# Fitting a helical minibinder to CsbD

The site considered here, on the general stress protein CsbD from Bacteroidota, mixes two kinds of chemistry. A tryptophan and several aliphatic side chains lie among glutamates, asparagines, a serine and a histidine. A binder has to cover the oily groups without leaving the polar ones cut off from both water and hydrogen-bonding partners.

Target sequence: MKEYELKIECSWDEVKEMLQEIEIDLTDEDLAYEQGQEKELLDRLSRKLNISVPEVKAWIESVSHNRGVAG

Starting minibinder, 84 residues: SLEATAAVLRSHLDRADALIRQAPSLRRVLESFRGDIENFIAETERAIREAPPEERPRLEEEHGSRLLGLSVRLQLLQRRADAA

The predicted pose of the binder on its target:
């Protein structure tokens, strides 16, 4: 429902590590995020990776889900 | 449908295996990804066997959304393998 809502099941630090394993060129500035800044984060990653905001959201939630289930 | 989702996931599994051969430097990341695909296949096949008809539309939507996340991961890993 909220296209900019982000459901994260583990720490943001863990999510960042997993995203950087896939996209090594992502910097800490690219991944800067605090609660309430989902729109800015998703828009920035969408532009850098040339994929849609729903795709960025799905990617982040996918990596978060697998890590959250394990941990 | 859940059956279609499982078929796509199995295709993704084959593509992950091919990517490991194409880009051995990404083996660690690709093997972790492959494990996630295998887990999701098991979940989807269990839903096919056990889901009540009432729950099927919701499960199809949930599994479709999660499939999108895995498909994006595969797309990005393919880009990395092509660049390697």
């Amino acid at each position: 429902m909220k296209e900019y809502e982000l459901k994260i099941e583990c720490s943001w630090d863990e999510v960042k590590e997993m995203l950087q394993e896939i996209e090594i060129d992502l910097t800490d500035e690219d991944l800067a995020y605090e609660q309430g800044q989902e729109k800015e984060l998703l828009d920035r990653l969408s532009r850098k990776l040339n994929i849609s905001v729903p795709e960025v959201k799905a990617w982040i939630e996918s990596v978060s889900h697998n890590r959250g289930v394990a941990g | 449908s859940l059956e279609a989702t499982a078929a796509v996931l199995r295709s993704h599994l084959d593509r992950a295996d091919a990517l490991i051969r194409q880009a051995p430097s990404l083996r660690r990341v690709l093997e972790s990804f492959r494990g996630d695909i295998e887990n999701f296949i098991a979940e989807t096949e269990r839903a096919i066997r056990e889901a009540p008809p009432e729950e099927r539309p919701r499960l199809e939507e949930e599994h479709g959304s999660r499939l999108l996340g895995l498909s994006v991961r595969l797309q990005l890993l393919q880009r990395r393998a092509d660049a390697a």

All structures and outcomes here are computed rather than measured, so each statement about binding is a prediction from a modeled interface. Each mutant is made from, and compared with, the template, meaning the best design so far. Mutations always belong to the binder.

## V29R and L76E

What happens when charges replace two hydrophobic residues, through V29R in helix 2 and L76E in helix 3?

Result: Predicted affinity decreases sharply. In the template, V29 rests against target E21 and L76 against target I22 and W59, whereas the mutant cannot be placed reliably. Burying a carboxylate against oily side chains is a plausible cause, but the effects of the two mutations cannot be separated.

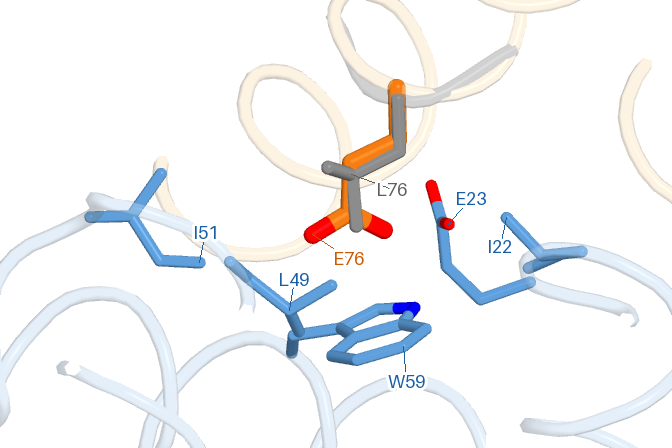
L76E, with the mutant laid onto the template's pose, showing the old side chain in gray, the new one in orange and target I22, E23, L49, I51 and W59 in blue. Throughout, dashed lines are the polar contacts of just the one model drawn; a bond that most other predictions lack is treated as absent in the text.

## R73S

What follows when R73S trades a long, charged side chain in helix 3 for a short hydroxyl?

Result: The mutation is expected to enhance affinity greatly, and this mutant becomes the template. Arginine lies against target I22, W59 and V63 and hydrogen-bonds to S62; serine simply hydrogen-bonds to W59. Despite its broader contact, arginine may crowd the interface or pay heavily for shedding water in such hydrophobic surroundings.

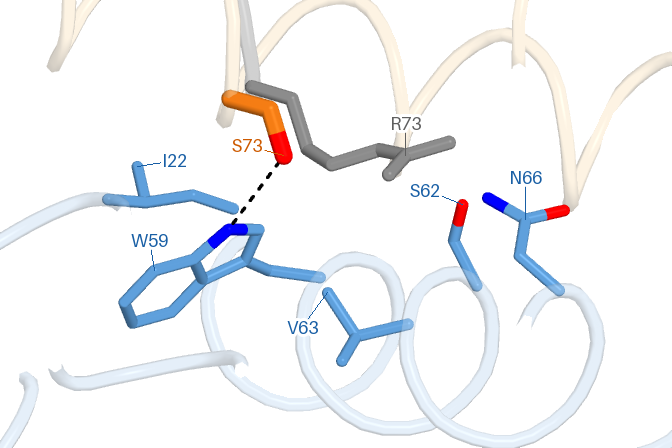
R73S beside target I22, W59, S62, V63 and N66.

## R80I

How does a branched hydrocarbon, introduced by R80I, fare near the end of helix 3?

Result: The predicted loss is large. R80 hydrogen-bonds to the backbone of target E21 and I22, while isoleucine only grazes I22 and E23. Backbone carbonyls need a donor, and isoleucine probably suffers from having neither a side-chain donor nor arginine's reach.

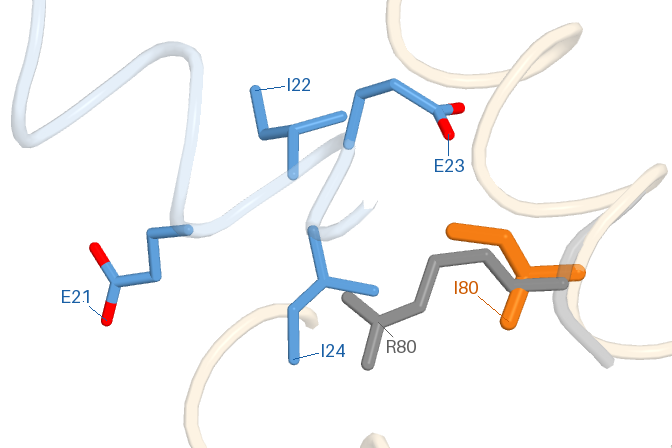
R80I with target E21, I22, E23 and I24.

## R80W

And if R80W puts a broad aromatic ring in the same place?

Result: Predicted affinity decreases. Tryptophan settles against target I22 and I24 but gives up arginine's hydrogen bonds to the backbone. The loss is milder than with isoleucine, suggesting that packing repays part of the cost.

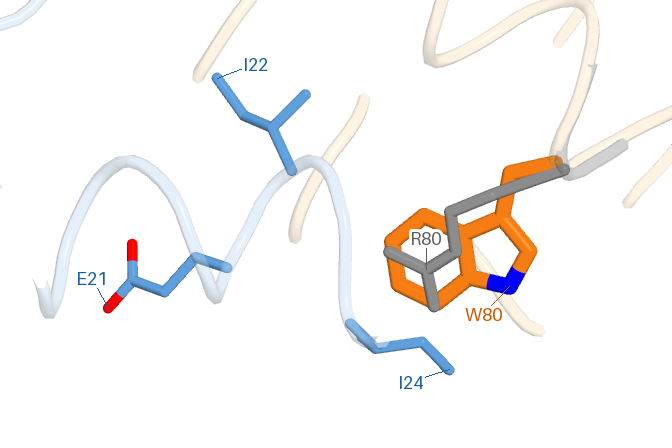
R80W with target E21, I22 and I24.

## G69Q

What does G69Q do by giving a helix 3 glycine a polar side chain?

Result: It is predicted to be strongly deleterious. G69 sits just within reach of target A58, W59 and S62, and with glutamine no dependable binding arrangement emerges. Glycine's sparse contact could mean either spare room or a very close approach, and this outcome points to the latter.

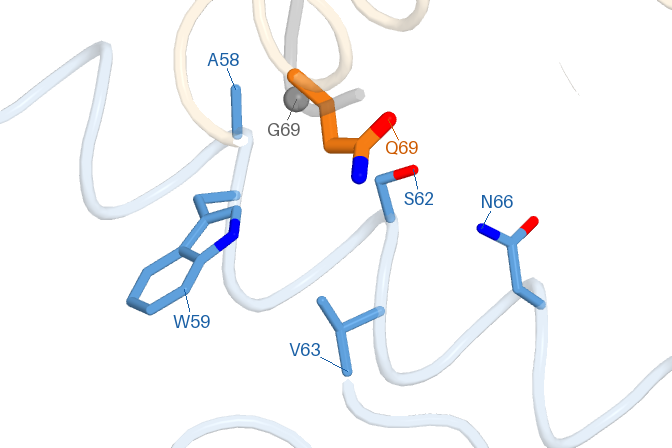
G69Q near target A58, W59, S62, V63 and N66.

## G69M

How does the flexible, nonpolar side chain of G69M compare with glycine?

Result: The mutation is expected to reduce affinity greatly. Glycine's light touch on target A58, W59 and S62 gives way to an uncertain placement of the binder. Methionine usually suits a tryptophan neighbor, so size seems a likelier obstacle than polarity.

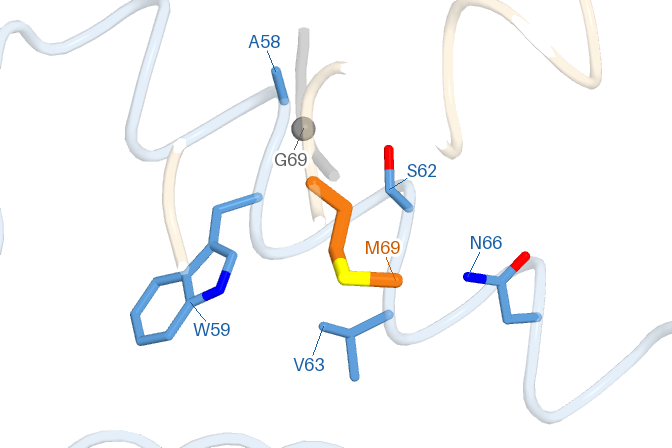
G69M near target A58, W59, S62, V63 and N66.

## G69Y

What about an aromatic ring at this position, with G69Y?

Result: Predicted affinity decreases steeply. Where glycine makes only faint contact, tyrosine presses on target W59 and V63 and forms a backbone hydrogen bond with S62. Elsewhere, binder S73 gains contact with target I22, and binder R79 bonds to the backbone of target N50.

In exchange, binder D36 and V72 lose their packing against target N66 and E55, respectively, and binder R80 loses its bond to target E21. The ring appears to make room by shifting the binder, at a cost the new contacts do not cover.

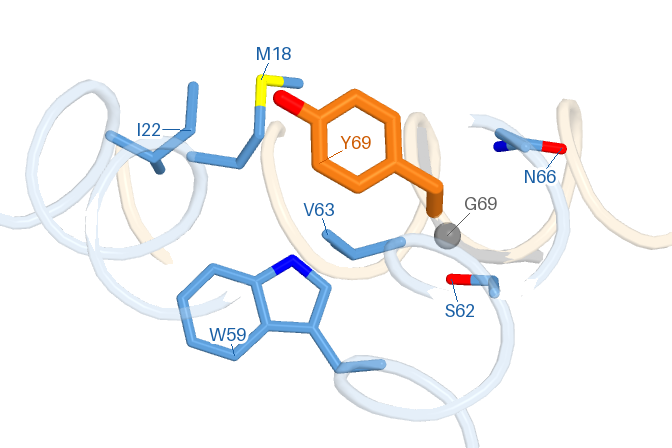
G69Y, with the old binder laid onto the new pose, among target M18, I22, W59, S62, V63 and N66.

## E43L

Does removing a negative charge from helix 2 through E43L matter?

Result: The change is predicted to be neutral, and the template stays. Glutamate only brushes target H65, and leucine has no lasting target contact, so there seems to be little at stake in this swap.

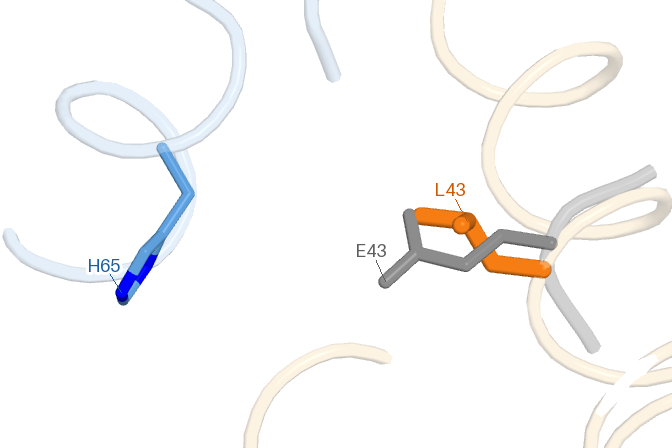
E43L near target H65.

## L76F

What comes of enlarging a hydrophobic side chain in helix 3 with L76F?

Result: Predicted affinity is about unchanged, and leucine is retained. Phenylalanine keeps the contacts with target I22 and W59 and extends to L49 and I51, while binder S73 picks up target I22. However, binder R79 and R80 lose hydrogen bonds to the target backbone at L49 and I22, respectively. The added packing and lost bonds may roughly cancel.

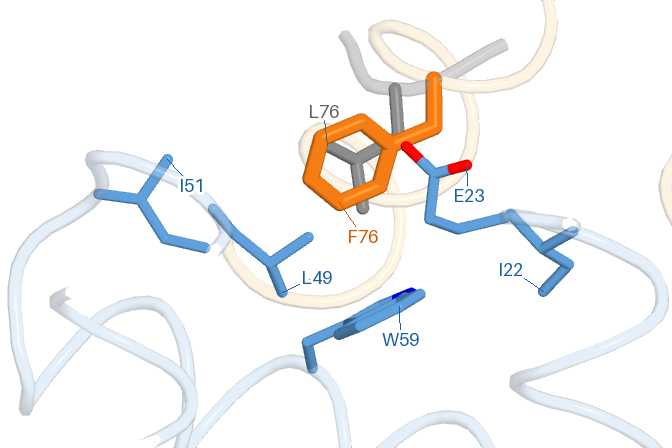
L76F among target I22, E23, L49, I51 and W59.

## H63Y and S73D

How does the binder respond when H63Y and S73D bring a phenol and a short acid into helix 3?

Result: The pair is predicted to be neutral and is not carried forward. Binder position 63 has no stable target contact before or after. Aspartate preserves serine's hydrogen bond to target W59 and adds packing against I22 and W59, though binder L76 loses touch with target I22. A short hydrogen-bond acceptor seems tolerable at position 73, at least in this pairing.

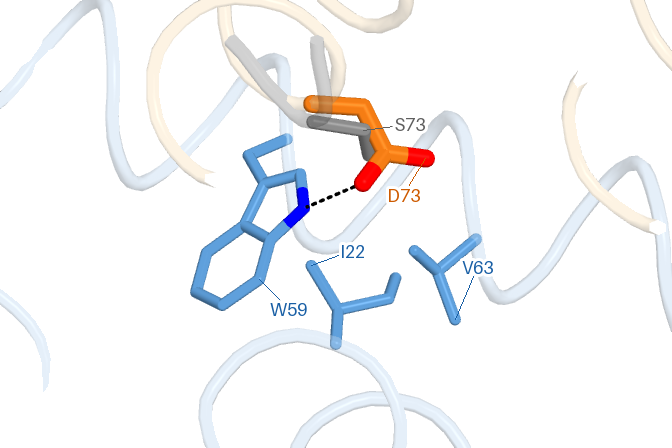
S73D beside target I22, W59 and V63.

## D36Y

What is the effect of D36Y, which exchanges a small acid in helix 2 for an aromatic ring?

Result: It is expected to reduce affinity. Both aspartate and tyrosine lie against target N66, so the contacts do not explain the difference.

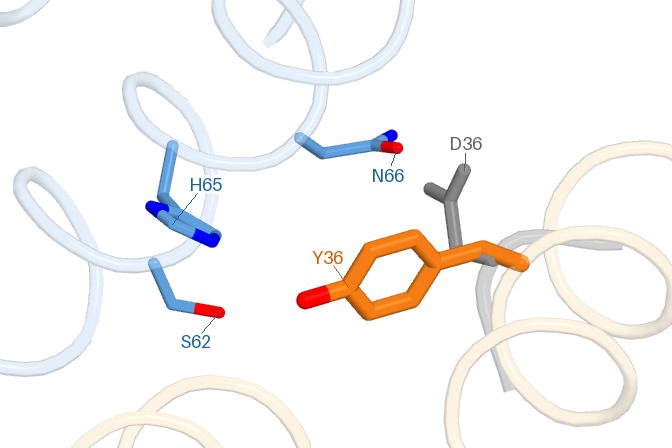
D36Y with target S62, H65 and N66.

## G69L and L76I

What happens in helix 3 when G69L adds a leucine and L76I turns another into its isomer?

Result: There is a large predicted loss. The template's G69 skims target A58, W59 and S62, and its L76 covers target I22 and W59, but the mutant yields no trustworthy complex. The single mutants at position 69 make G69L the likelier cause, although the effect of L76I alone is unknown.

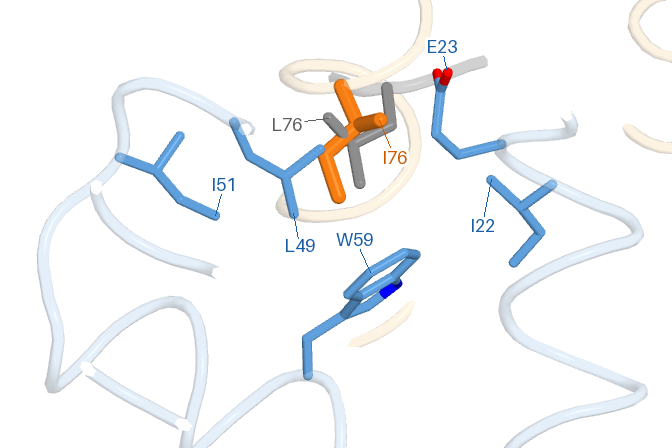
L76I among target I22, E23, L49, I51 and W59.

## S32T and F33V

What do the neighboring helix 2 mutations S32T and F33V do, one adding a methyl group and the other removing a ring?

Result: Predicted affinity increases, and both join R73S in the template. Neither original residue holds a steady contact with the target. Now T32 leans on target M18, V33 lightly touches it, and binder V29 gains contact with target I22. Threonine's methyl may suit the methionine while the smaller valine lets helix 2 settle closer, but the credit belongs to the pair.

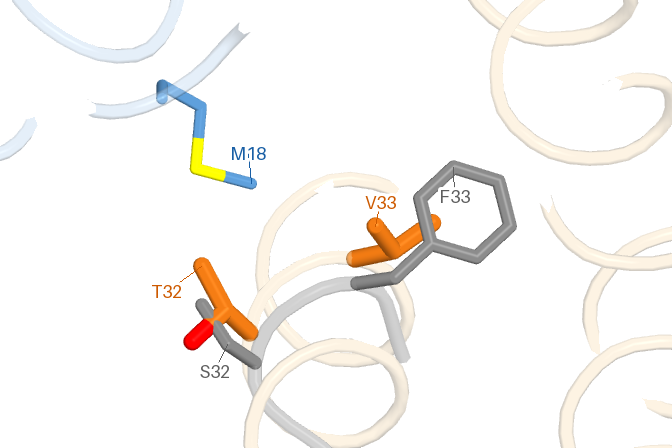
S32T and F33V beside target M18.

## R66K and S73M

How does helix 3 fare when R66K keeps a positive charge and S73M adds a longer, nonpolar side chain?

Result: The combination is predicted to be deleterious. Lysine, like arginine, touches and hydrogen-bonds to target H65, and binder E43 gains a bond to that histidine. Methionine spreads across target I22, W59, S62 and V63 but lacks serine's hydrogen bond to W59. Its resemblance to the original R73 suggests excess bulk, though R66K may contribute too.

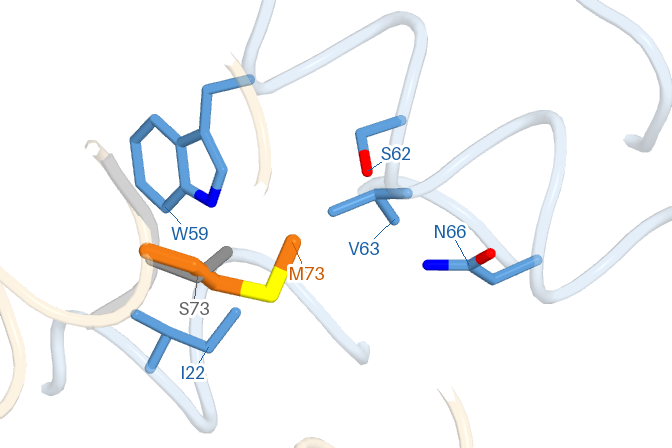
S73M beside target I22, W59, S62, V63 and N66.

## L67E

What if L67E replaces a helix 3 leucine with a charged residue?

Result: Predicted affinity holds about level, and the template is unchanged. Neither side chain engages the target persistently, which probably explains why so large a chemical change counts for so little.

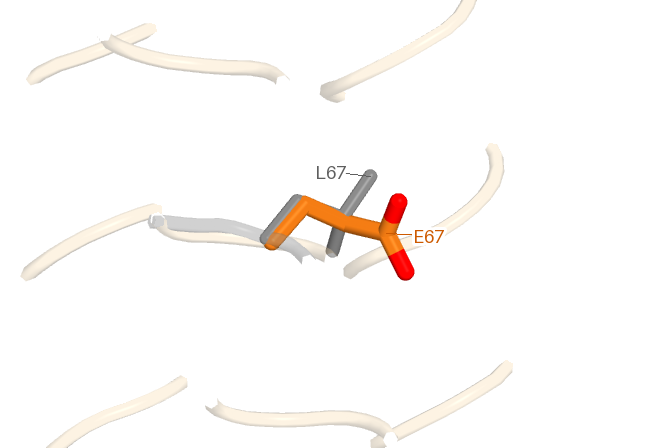
L67E, with no target residue close enough to be drawn.

## L67E and A84Q

Does L67E behave differently alongside A84Q, in the loop at the binder's C terminus?

Result: This pair is also predicted to be neutral, and neither mutation is kept. Both positions lack sustained target contact before and after, consistent with their lying outside the interface.

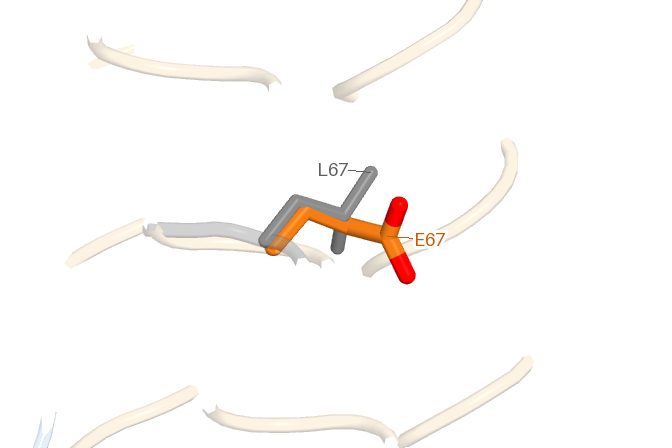
L67E in the double mutant, with no target residue near enough to show.

## G69T and S73W

What follows when G69T and S73W enlarge two residues one turn apart on helix 3?

Result: Together they are expected to reduce affinity severely. In the template, G69 lies near target A58, W59 and S62, and binder S73 hydrogen-bonds to target W59; the mutant has no well-defined bound position. Crowding around the target tryptophan would fit the other mutants at these positions, but neither mutation can be singled out.

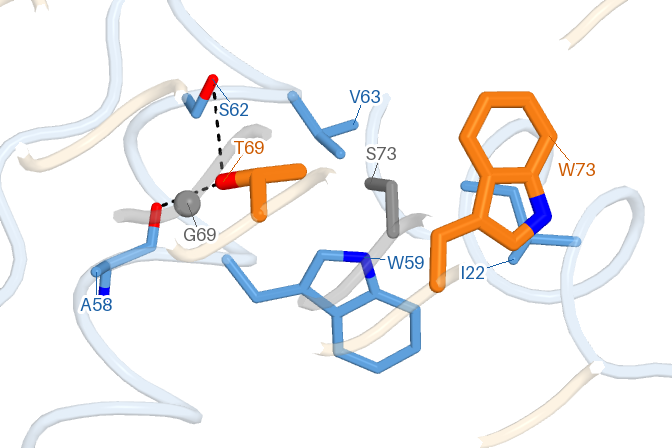
G69T and S73W among target I22, A58, W59, S62 and V63.

## What the target wants from a binder

The best design of the series carries S32T, F33V and R73S, for a large predicted gain in affinity over the start and a confidently modeled interface.

Final sequence: SLEATAAVLRSHLDRADALIRQAPSLRRVLETVRGDIENFIAETERAIREAPPEERPRLEEEHGSRLLGLSVSLQLLQRRADAA

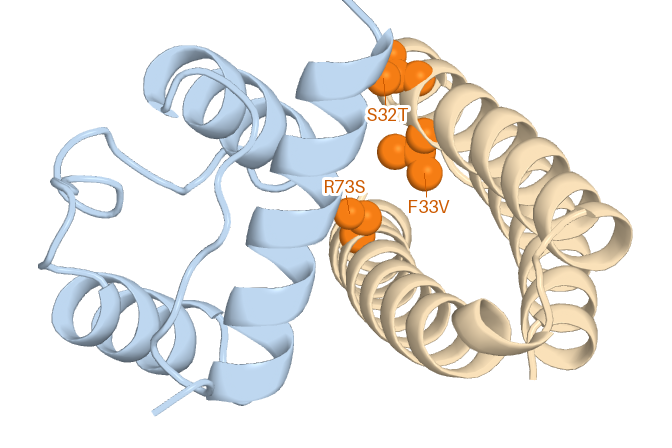
The whole final complex, with the target in pale blue, the binder in pale orange and the side chains changed by S32T, F33V and R73S as orange spheres.

The predictions favor a hydrophobic face on helix 3, where binder L68 meets target A58, and binder V72, L76 and L77 together cover target W59 and I22. Phenylalanine serves about as well as leucine at position 76. Within this face they favor small residues: glycine at 69, and at 73 a short side chain, such as serine, that can hydrogen-bond to target W59.

Polar contacts surround that core. Binder R79 and R80 donate hydrogen bonds to the target backbone, binder R66 bonds to target H65, and binder R28 forms a salt bridge with target E21. On helix 2, the predictions prefer the T32 and V33 pair beside target M18, and aspartate over tyrosine at 36, against target N66. The substitutions tried at binder positions 43, 63, 67 and 84 appear to matter little.

The predictions argue against adding a side chain at 69, against hydrophobic replacements for R80 and, less certainly, against bulk at 73 or charges at 29 and 76 together. Extra contacts alone are a poor guide here: the favored binder appears to fit closely around target W59 while keeping its hydrogen bonds to the target backbone.